Student: How does an antibody grip a site that mixes exposed hydrophobic side chains with charges and polar loops? The target is an HTH merR-type domain-containing protein from a candidate division KSB1 bacterium.

Target: MEKVYLTVNEASKKTSVSVHTLRYWEKVFDGILVPLRTKGNQRRYSPKDIEIIFSIKKLLKDDLYSTAGAKKILKKEK

Starting Fv: VH: EVKLEESGGGLVQPGGSMKLSCVASRFTELMLEMNWVRQSPEKGLEWVAQIADGGNGVATHYAESVKGRFTISRDDSKSSVYLQMNNLRAEDTGIYYCTGLAFQNWGQGTLVTVSA VL: DIVMTQAAPSVPVTPGESVSISCRSSKSLVSSDGKNYLYWFLQRPGQSPQLLIYRASKRFSGVPDRFSGSGSGTAFTLRISRVEAEDVGVYYCMQDVQKPITFGAGTKLELK

Modelled complex:
């Protein structure tokens, strides 16, 4: 793959979302935020995954959706 | 429904220290940005400190009146936020509330009394 | 610091009447995104504050539609239609456009 994939620490820095929160969002936004896993089971975030993280931030922080509500909105956009 | 519960308040002499705790019933979106707000008859509602989720370390902010004396911290594994209060003054007396993201959820408050 | 002013310390009301509560800020509450970061809270007797309105005009989840917020920039209004006994308490405005976050002194809604 020629695209740059980020580790969880790199994604965390880029998005200003903690590693703990990113792992939580992977569980809650299953089927939506699905980073690749290496053979060593380490997460890799694509550019699209980074866009999804920013979308989650906006829905929760700006629009005051619960995680359940934000999940419904993000599923509709697919 | 996620509930926030403060604890650790009580009576303390000026110059003393106290640590407040705030626990959420579970980790949720509220933990993205947590605040301490205090209330007294003299000053009403007064924002004290904020701790935010962040990728480059935890972002913290303080009211000028508490800067250098108070430290806000978090433990996400316990869904908890803390306020360490040092060198307490009479004007720090009040009910201390923990609030979640966008002030959408408030605990019941814990009373802190600083009196000689 | 942004000073939040609620000029009326109390407002007497009869149940079923409508009432407006005013809030003014010493600086504009419009952020770079064009939105007003003005919030309204109700604190009922013996309770902690609860969020009613965020970003000047948006009702928080579960808040009855008889509560509405309006205004922009430095002048804001909370309107309560058909006041009920449970609406008694102190109403606070707050800004979160800049640190420190600041609150108004409150306006007490009292039954006549």
């Amino acid at each position: 793959m020629e695209k740059v994939y980020l580790t969880v620490n790199e994604a965390s820095k880029k998005t200003s979302v903690s590693v703990h929160t990113l792992r939580y969002w992977e569980k809650v936004f299953d089927g939506i935020l699905v980073p690749l896993r290496t053979k060593g089971n380490q997460r890799r975030y694509s550019p699209k995954d980074i866009e999804i993280i920013f979308s989650i931030k906006k829905l929760l922080k700006d629009d005051l959706y619960s995680t359940a509500g934000a999940k419904k909105i993000l599923k509709k956009e697919k | 429904e996620v509930k926030l519960e403060e604890s650790g308040g009580g009576l303390v002499q000026p110059g003393g220290s106290m640590k407040l705790s705030c626990v959420a019933s579970r980790f949720t979106e509220l933990m993205l940005e947590m605040n301490w707000v205090r209330q007294s008859p003299e000053k009403g509602l007064e924002w004290v400190a904020q701790i935010a989720d962040g990728g480059n370390g935890v972002a913290t902010h303080y009211a000028e009146s508490v800067k250098g004396r108070f430290t806000i911290s978090r433990d996400d594994s316990k869904s908890s936020v803390y306020l360490q209060m040092n060198n307490l003054r009479a004007e720090d007396t009040g009910i201390y509330y923990c609030t979640g993201l966008a002030f959408q959820n408030w605990g019941q408050g814990t009373l802190v009394t600083v009196s000689a | 610091d942004i000073v939040m002013t609620q000029a009326a310390p109390s407002v007497p009301v009869t149940p079923g009447e409508s009432v407006s509560i005013s809030c003014r800020s010493s600086k504009s509450l419009v952020s770079s995104d064009g939105k007003n970061y003005l919030y309204w809270f109700l604190q009922r007797p013996g309770q902690s504050p609860q969020l009613l309105i965020y970003r000047a005009s948006k009702r928080f989840s579960g808040v009855p539609d008889r509560f509405s917020g309006s205004g922009s920039g430095t002048a804001f209004t909370l309107r309560i239609s058909r006041v009920e006994a449970e609406d008694v308490g102190v109403y606070y405005c707050m800004q979160d456009v800049q640190k420190p976050i600041t609150f108004g002194a409150g306006t007490k809604l009292e039954l006549k």

Tutor: It must cover the greasy patches while satisfying the polar groups it buries. All structures and binding outcomes here are computed, not measured. Binder residues are marked HC or LC (heavy or light chain) and numbered sequentially; unmarked residues are the target's.

Student: Round one changes HC Thr28 to Ser and HC Asn56 to Gly, which graze Tyr24 and Lys13 respectively. Is binding tightened or loosened?

Tutor: Tightened, by the prediction, so this becomes the working design. HC Gly56 also brushes Ser12, but such faint contacts don't explain the gain.

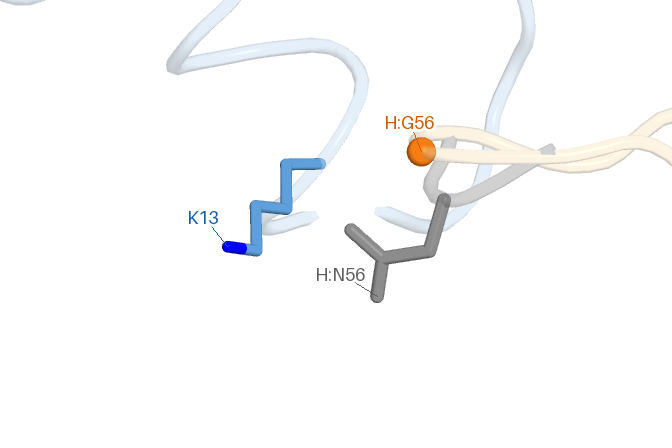
HC Asn56 to Gly beside Lys13, with old side chains gray, new ones orange and target residues blue. The close-ups each come from a single predicted structure, whose polar contacts are dashed; the text follows the consensus of the predictions, so the two can differ.

Student: Next come HC Leu32 to Trp, HC Asp53 to Arg, HC Gly55 to Arg and LC Tyr54 to Asn. HC Leu32 rests against Trp25, Leu60 and Lys61; HC Asp53 hydrogen-bonds to Ser18 and Thr21. Does this cost anything?

Tutor: Yes, much predicted binding is lost. No reliable pose emerges; the bulkier residues may not fit.

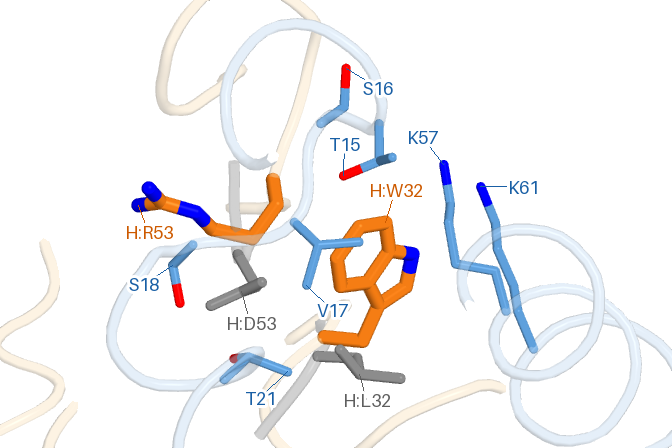
HC Leu32 to Trp and HC Asp53 to Arg near Ser18, Thr21 and Lys61.

Student: Do HC Leu32 to Asn, HC Asp53 to Leu, HC Gly54 to Asp and LC Phe60 to Tyr make it stick better? LC Phe60 lies against Leu64.

Tutor: No, modelled binding is far worse, with no settled placement. Polar and greasy roles are swapped at HC 32 and 53, probably suiting neither.

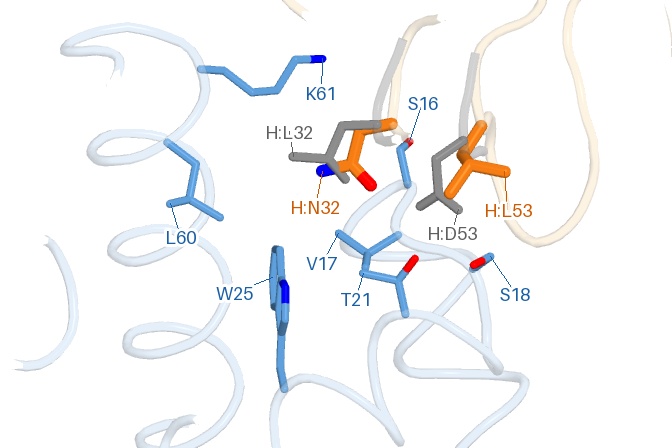
HC Asp53 to Leu and HC Leu32 to Asn, overlaid on the earlier pose near Ser18 and Trp25.

Student: Would HC Glu29 to Ile, HC Leu30 to Gly, HC Leu32 to Phe and HC Asp53 to Thr outcompete the working design? HC Glu29 contacts Leu60 and Ser66.

Tutor: No, it is predicted to lose heavily, again without a dependable pose. Threonine may be a poor stand-in for the carboxylate.

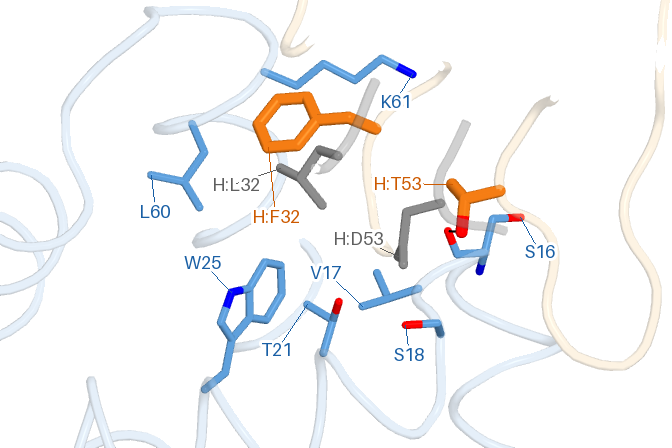
HC Asp53 to Thr and HC Leu32 to Phe near Ser18, Thr21 and Trp25.

Student: With just HC Glu29 to Tyr and HC Leu32 to Thr, both touching Leu60, is binding tighter or looser?

Tutor: Much looser, as modelled. The tyrosine covers Thr21, Trp25, Leu60 and Lys61, but the threonine only grazes Thr21, and HC Asp53 loses its hydrogen bonds. The new packing may displace that polar anchor.

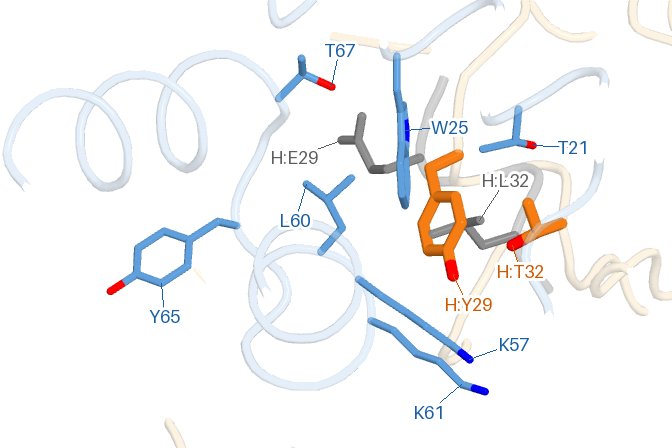
HC Glu29 to Tyr and HC Leu32 to Thr near Trp25 and Leu60.

Student: Is there a cost to HC Arg26 to His, HC Phe27 to Trp, HC Leu101 to Ala and LC Tyr54 to Phe? HC Phe27 sits against His20, Thr21 and Tyr24, HC Leu101 against Lys61, and LC Tyr54 bonds to Asp63's backbone.

Tutor: Yes, a large predicted one. The tryptophan still packs, but hydrogen bonds to Tyr24 and Asp63 vanish and the alanine reaches nothing, which probably outweighs a new HC Glu33 salt bridge to Lys61.

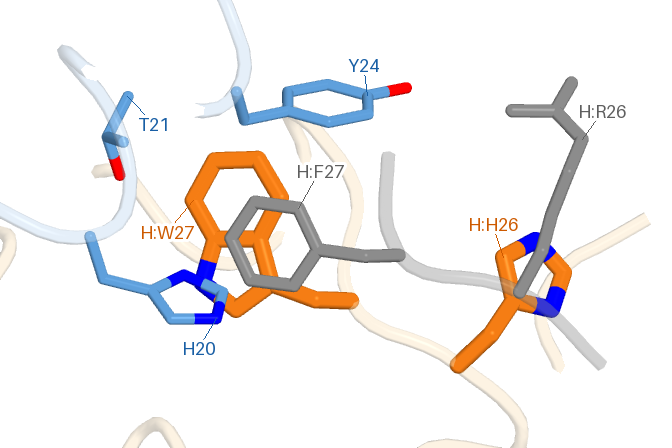
HC Phe27 to Trp and HC Arg26 to His near His20 and Tyr24.

Student: Do HC Gly54 to Lys, HC Leu101 to Tyr, HC Gln104 to Ser and LC Arg55 to Tyr improve the grip? LC Arg55 binds Asp62's backbone and salt-bridges Asp63.

Tutor: No, the computed grip is far weaker. HC Tyr101 bonds to Lys61's backbone, but the salt bridge goes, and HC Phe27's hydrogen bond and HC Glu29's packing are lost. Perhaps the added bulk shifts the binder.

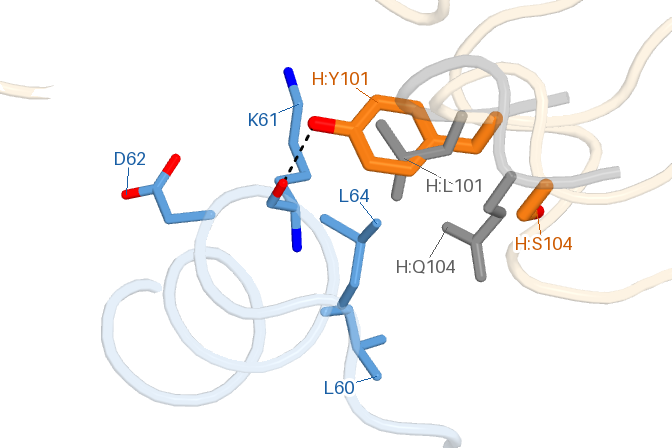
HC Leu101 to Tyr and HC Gln104 to Ser near Lys61 and Leu64.

Student: Would HC Ser28 to Pro, HC Asp53 to Val, HC Gly54 to Glu and HC Gly55 to Asp beat the working design? Both glycines skim the Ser16 to Ser18 loop.

Tutor: No, it should lose badly, by a prediction that finds no convincing pose. Valine's side chain cannot hydrogen-bond, a likely contributor.

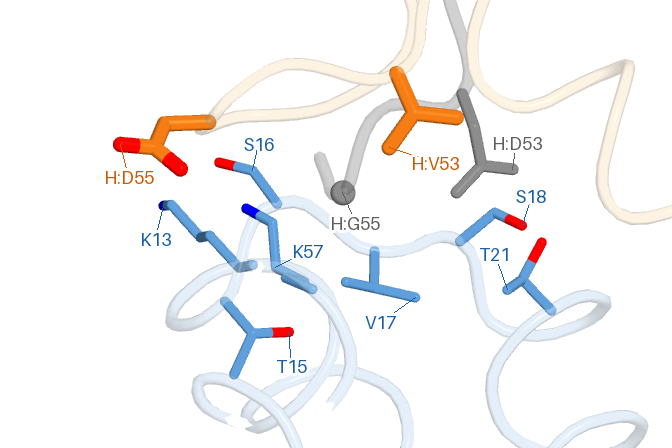
HC Asp53 to Val and HC Gly55 to Asp, overlaid on the earlier pose near Ser16 and Ser18.

Student: Tighter or looser with HC Ser28 to Thr, HC Met31 to Phe, HC Gly54 to Glu and LC Phe60 to Leu? HC Met31 has no steady contact.

Tutor: Far looser, in the model. HC Gly55 gains a bond to Ser16, but LC Leu60 scarcely reaches Leu64 and LC Arg55's salt bridge breaks, possibly weakening that edge.

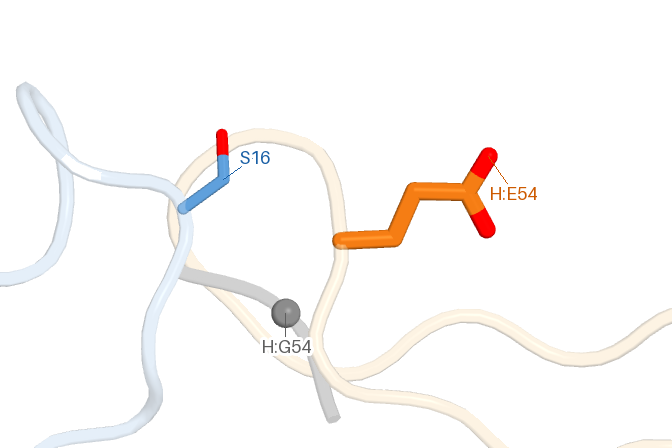
HC Gly54 to Glu beside Ser16.

Student: Do HC Met31 to Phe, HC Ala52 to Glu, HC Gly56 to Asn and LC Arg55 to Tyr cost us anything? HC Ala52 makes no lasting contact.

Tutor: No, predicted binding improves, and all four carry forward. HC Glu52 approaches Lys61, HC Asn56 packs against Lys13, and HC Leu101 reaches Leu64. LC Tyr55 keeps the Asp62 bond without the salt bridge. The added packing may help, though no substitution is isolated.

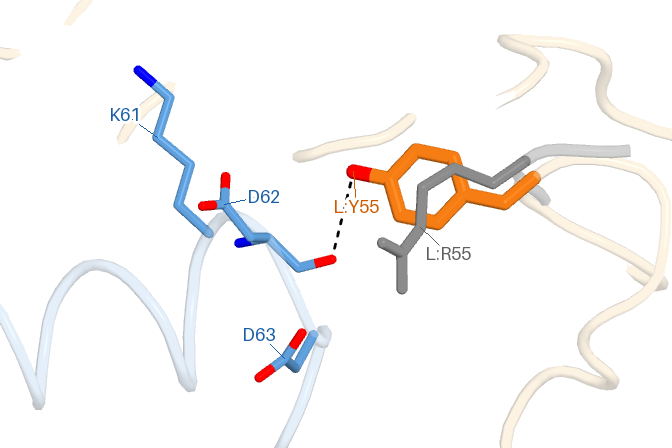
LC Arg55 to Tyr near Asp62 and Asp63.

Student: Does it stick better with HC Ser28 to Gly, HC Gly54 to Glu, HC Ala102 to Asn and LC Tyr55 to Arg? HC Ala102 touches Leu64.

Tutor: No, far worse by prediction. Despite new hydrogen bonds to Ser18 and Lys61, HC Leu32 leaves Lys61 and HC Leu101 leaves Leu64. That packing may matter more.

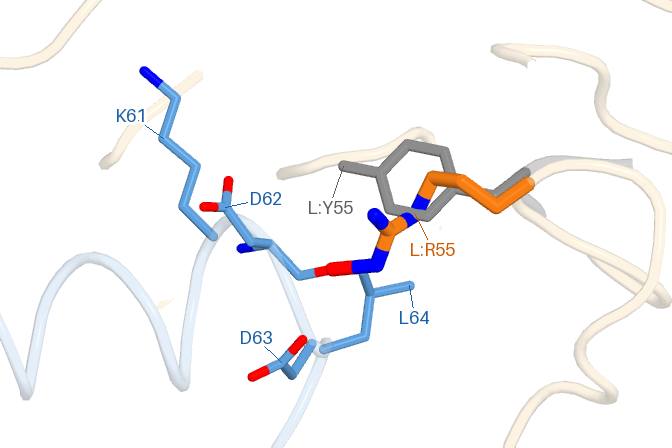
LC Tyr55 to Arg near Asp62 and Asp63.

Student: Would HC Gly54 to Ser, HC Ala102 to Gly, LC Asp33 to Asn and LC Tyr37 to Arg outcompete the working design? Neither LC residue steadily touches the target.

Tutor: Yes, it is expected to, and it becomes the working design. HC Ser54 and HC Gly55's backbone both bond to Ser16, while LC Tyr55 meets Leu64. A small hydroxyl plausibly suits this loop better than the charged residues tried.

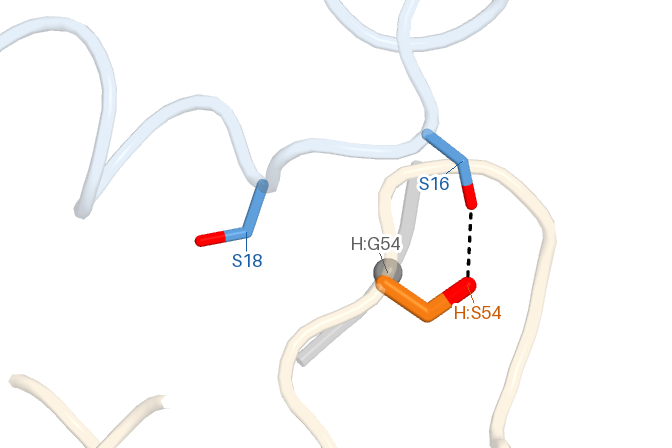
HC Gly54 to Ser near Ser16 and Ser18.

Student: Do HC Glu52 to Gln, HC Asp53 to His, HC Asn56 to Tyr and LC Tyr54 to Val tighten or loosen binding? HC Glu52 now salt-bridges Lys61, and HC Asn56 bonds to Lys13's backbone.

Tutor: They loosen it greatly, as computed. The pose changes, with the histidine on Tyr24 and the new tyrosine on Trp25, probably because several polar anchors go together.

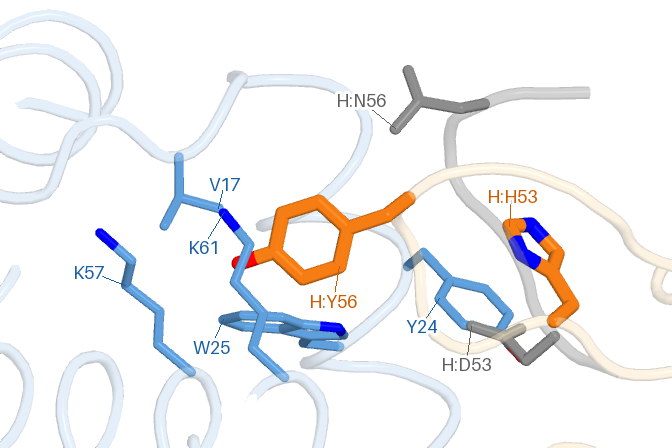
HC Asp53 to His and HC Asn56 to Tyr near Tyr24 and Trp25, with the old binder overlaid on the new pose.

Student: Is anything lost with HC Glu52 to Lys, HC Asp53 to Glu, HC Ser54 to Gly and LC Tyr55 to Arg? The first three hold Lys61, Ser18 and Ser16.

Tutor: Yes, predicted binding drops sharply. HC Glu53 preserves the aspartate's bonds and LC Arg55 pairs with Asp63, but the Lys61 salt bridge and bonds to Ser16 and Lys13 disappear, likely costing more.

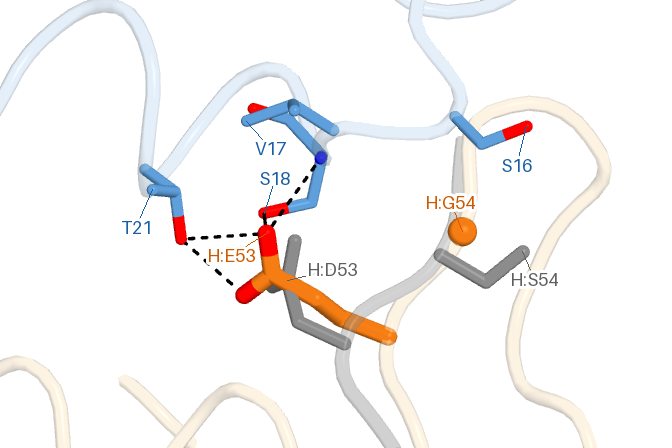
HC Asp53 to Glu and HC Ser54 to Gly near Ser16, Ser18 and Thr21.

Student: Do HC Phe27 to Arg, HC Asp53 to Gly, HC Gly102 to Arg and LC Tyr55 to Ser improve binding? HC Phe27 still covers His20 and Tyr24.

Tutor: No, it is predicted to be far worse, with no trustworthy pose. Losing two aromatic contacts and the carboxylate probably removes too much.

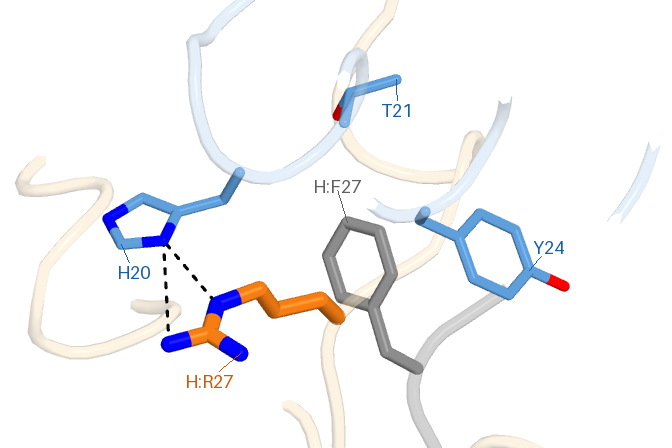
HC Phe27 to Arg near His20 and Tyr24.

Student: Which design comes out best?

Tutor: Round twelve's, with a confidently modelled interface and far better predicted binding than the start.

Final design: VH: EVKLEESGGGLVQPGGSMKLSCVASRFSELFLEMNWVRQSPEKGLEWVAQIEDSGNGVATHYAESVKGRFTISRDDSKSSVYLQMNNLRAEDTGIYYCTGLGFQNWGQGTLVTVSA VL: DIVMTQAAPSVPVTPGESVSISCRSSKSLVSSNGKNRLYWFLQRPGQSPQLLIYYASKRFSGVPDRFSGSGSGTAFTLRISRVEAEDVGVYYCMQDVQKPITFGAGTKLELK

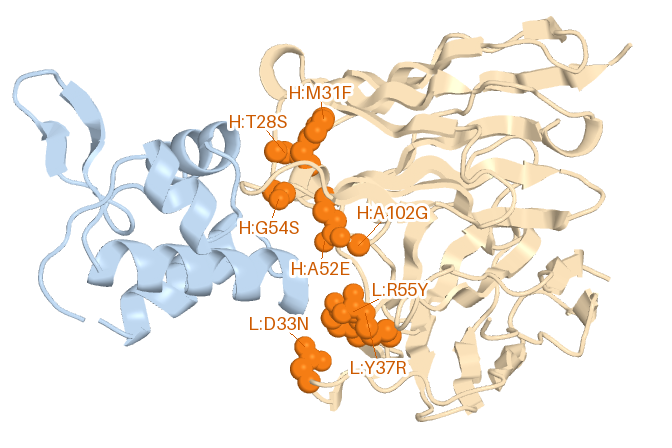
The final complex, target pale blue and binder pale orange, with side chains that differ from the start as orange spheres.

Student: So what does this target want?

Tutor: The predictions favor an aromatic HC Phe27 against His20 and Tyr24, HC Leu32 on Trp25 and Leu60, and HC Leu101, LC Tyr54 and LC Tyr55 around Leu64. They favor compact polar residues along the other edge: HC Asp53 for Ser18 and Thr21, HC Ser54 and HC Gly55 for Ser16, and HC Asn56 for Lys13. HC Glu52 and LC Lys35 supply opposite charges for Lys61 and Asp63. They disfavor replacing HC Leu32 or HC Asp53, or putting charge at HC 54 or 55, though those substitutions always came with others.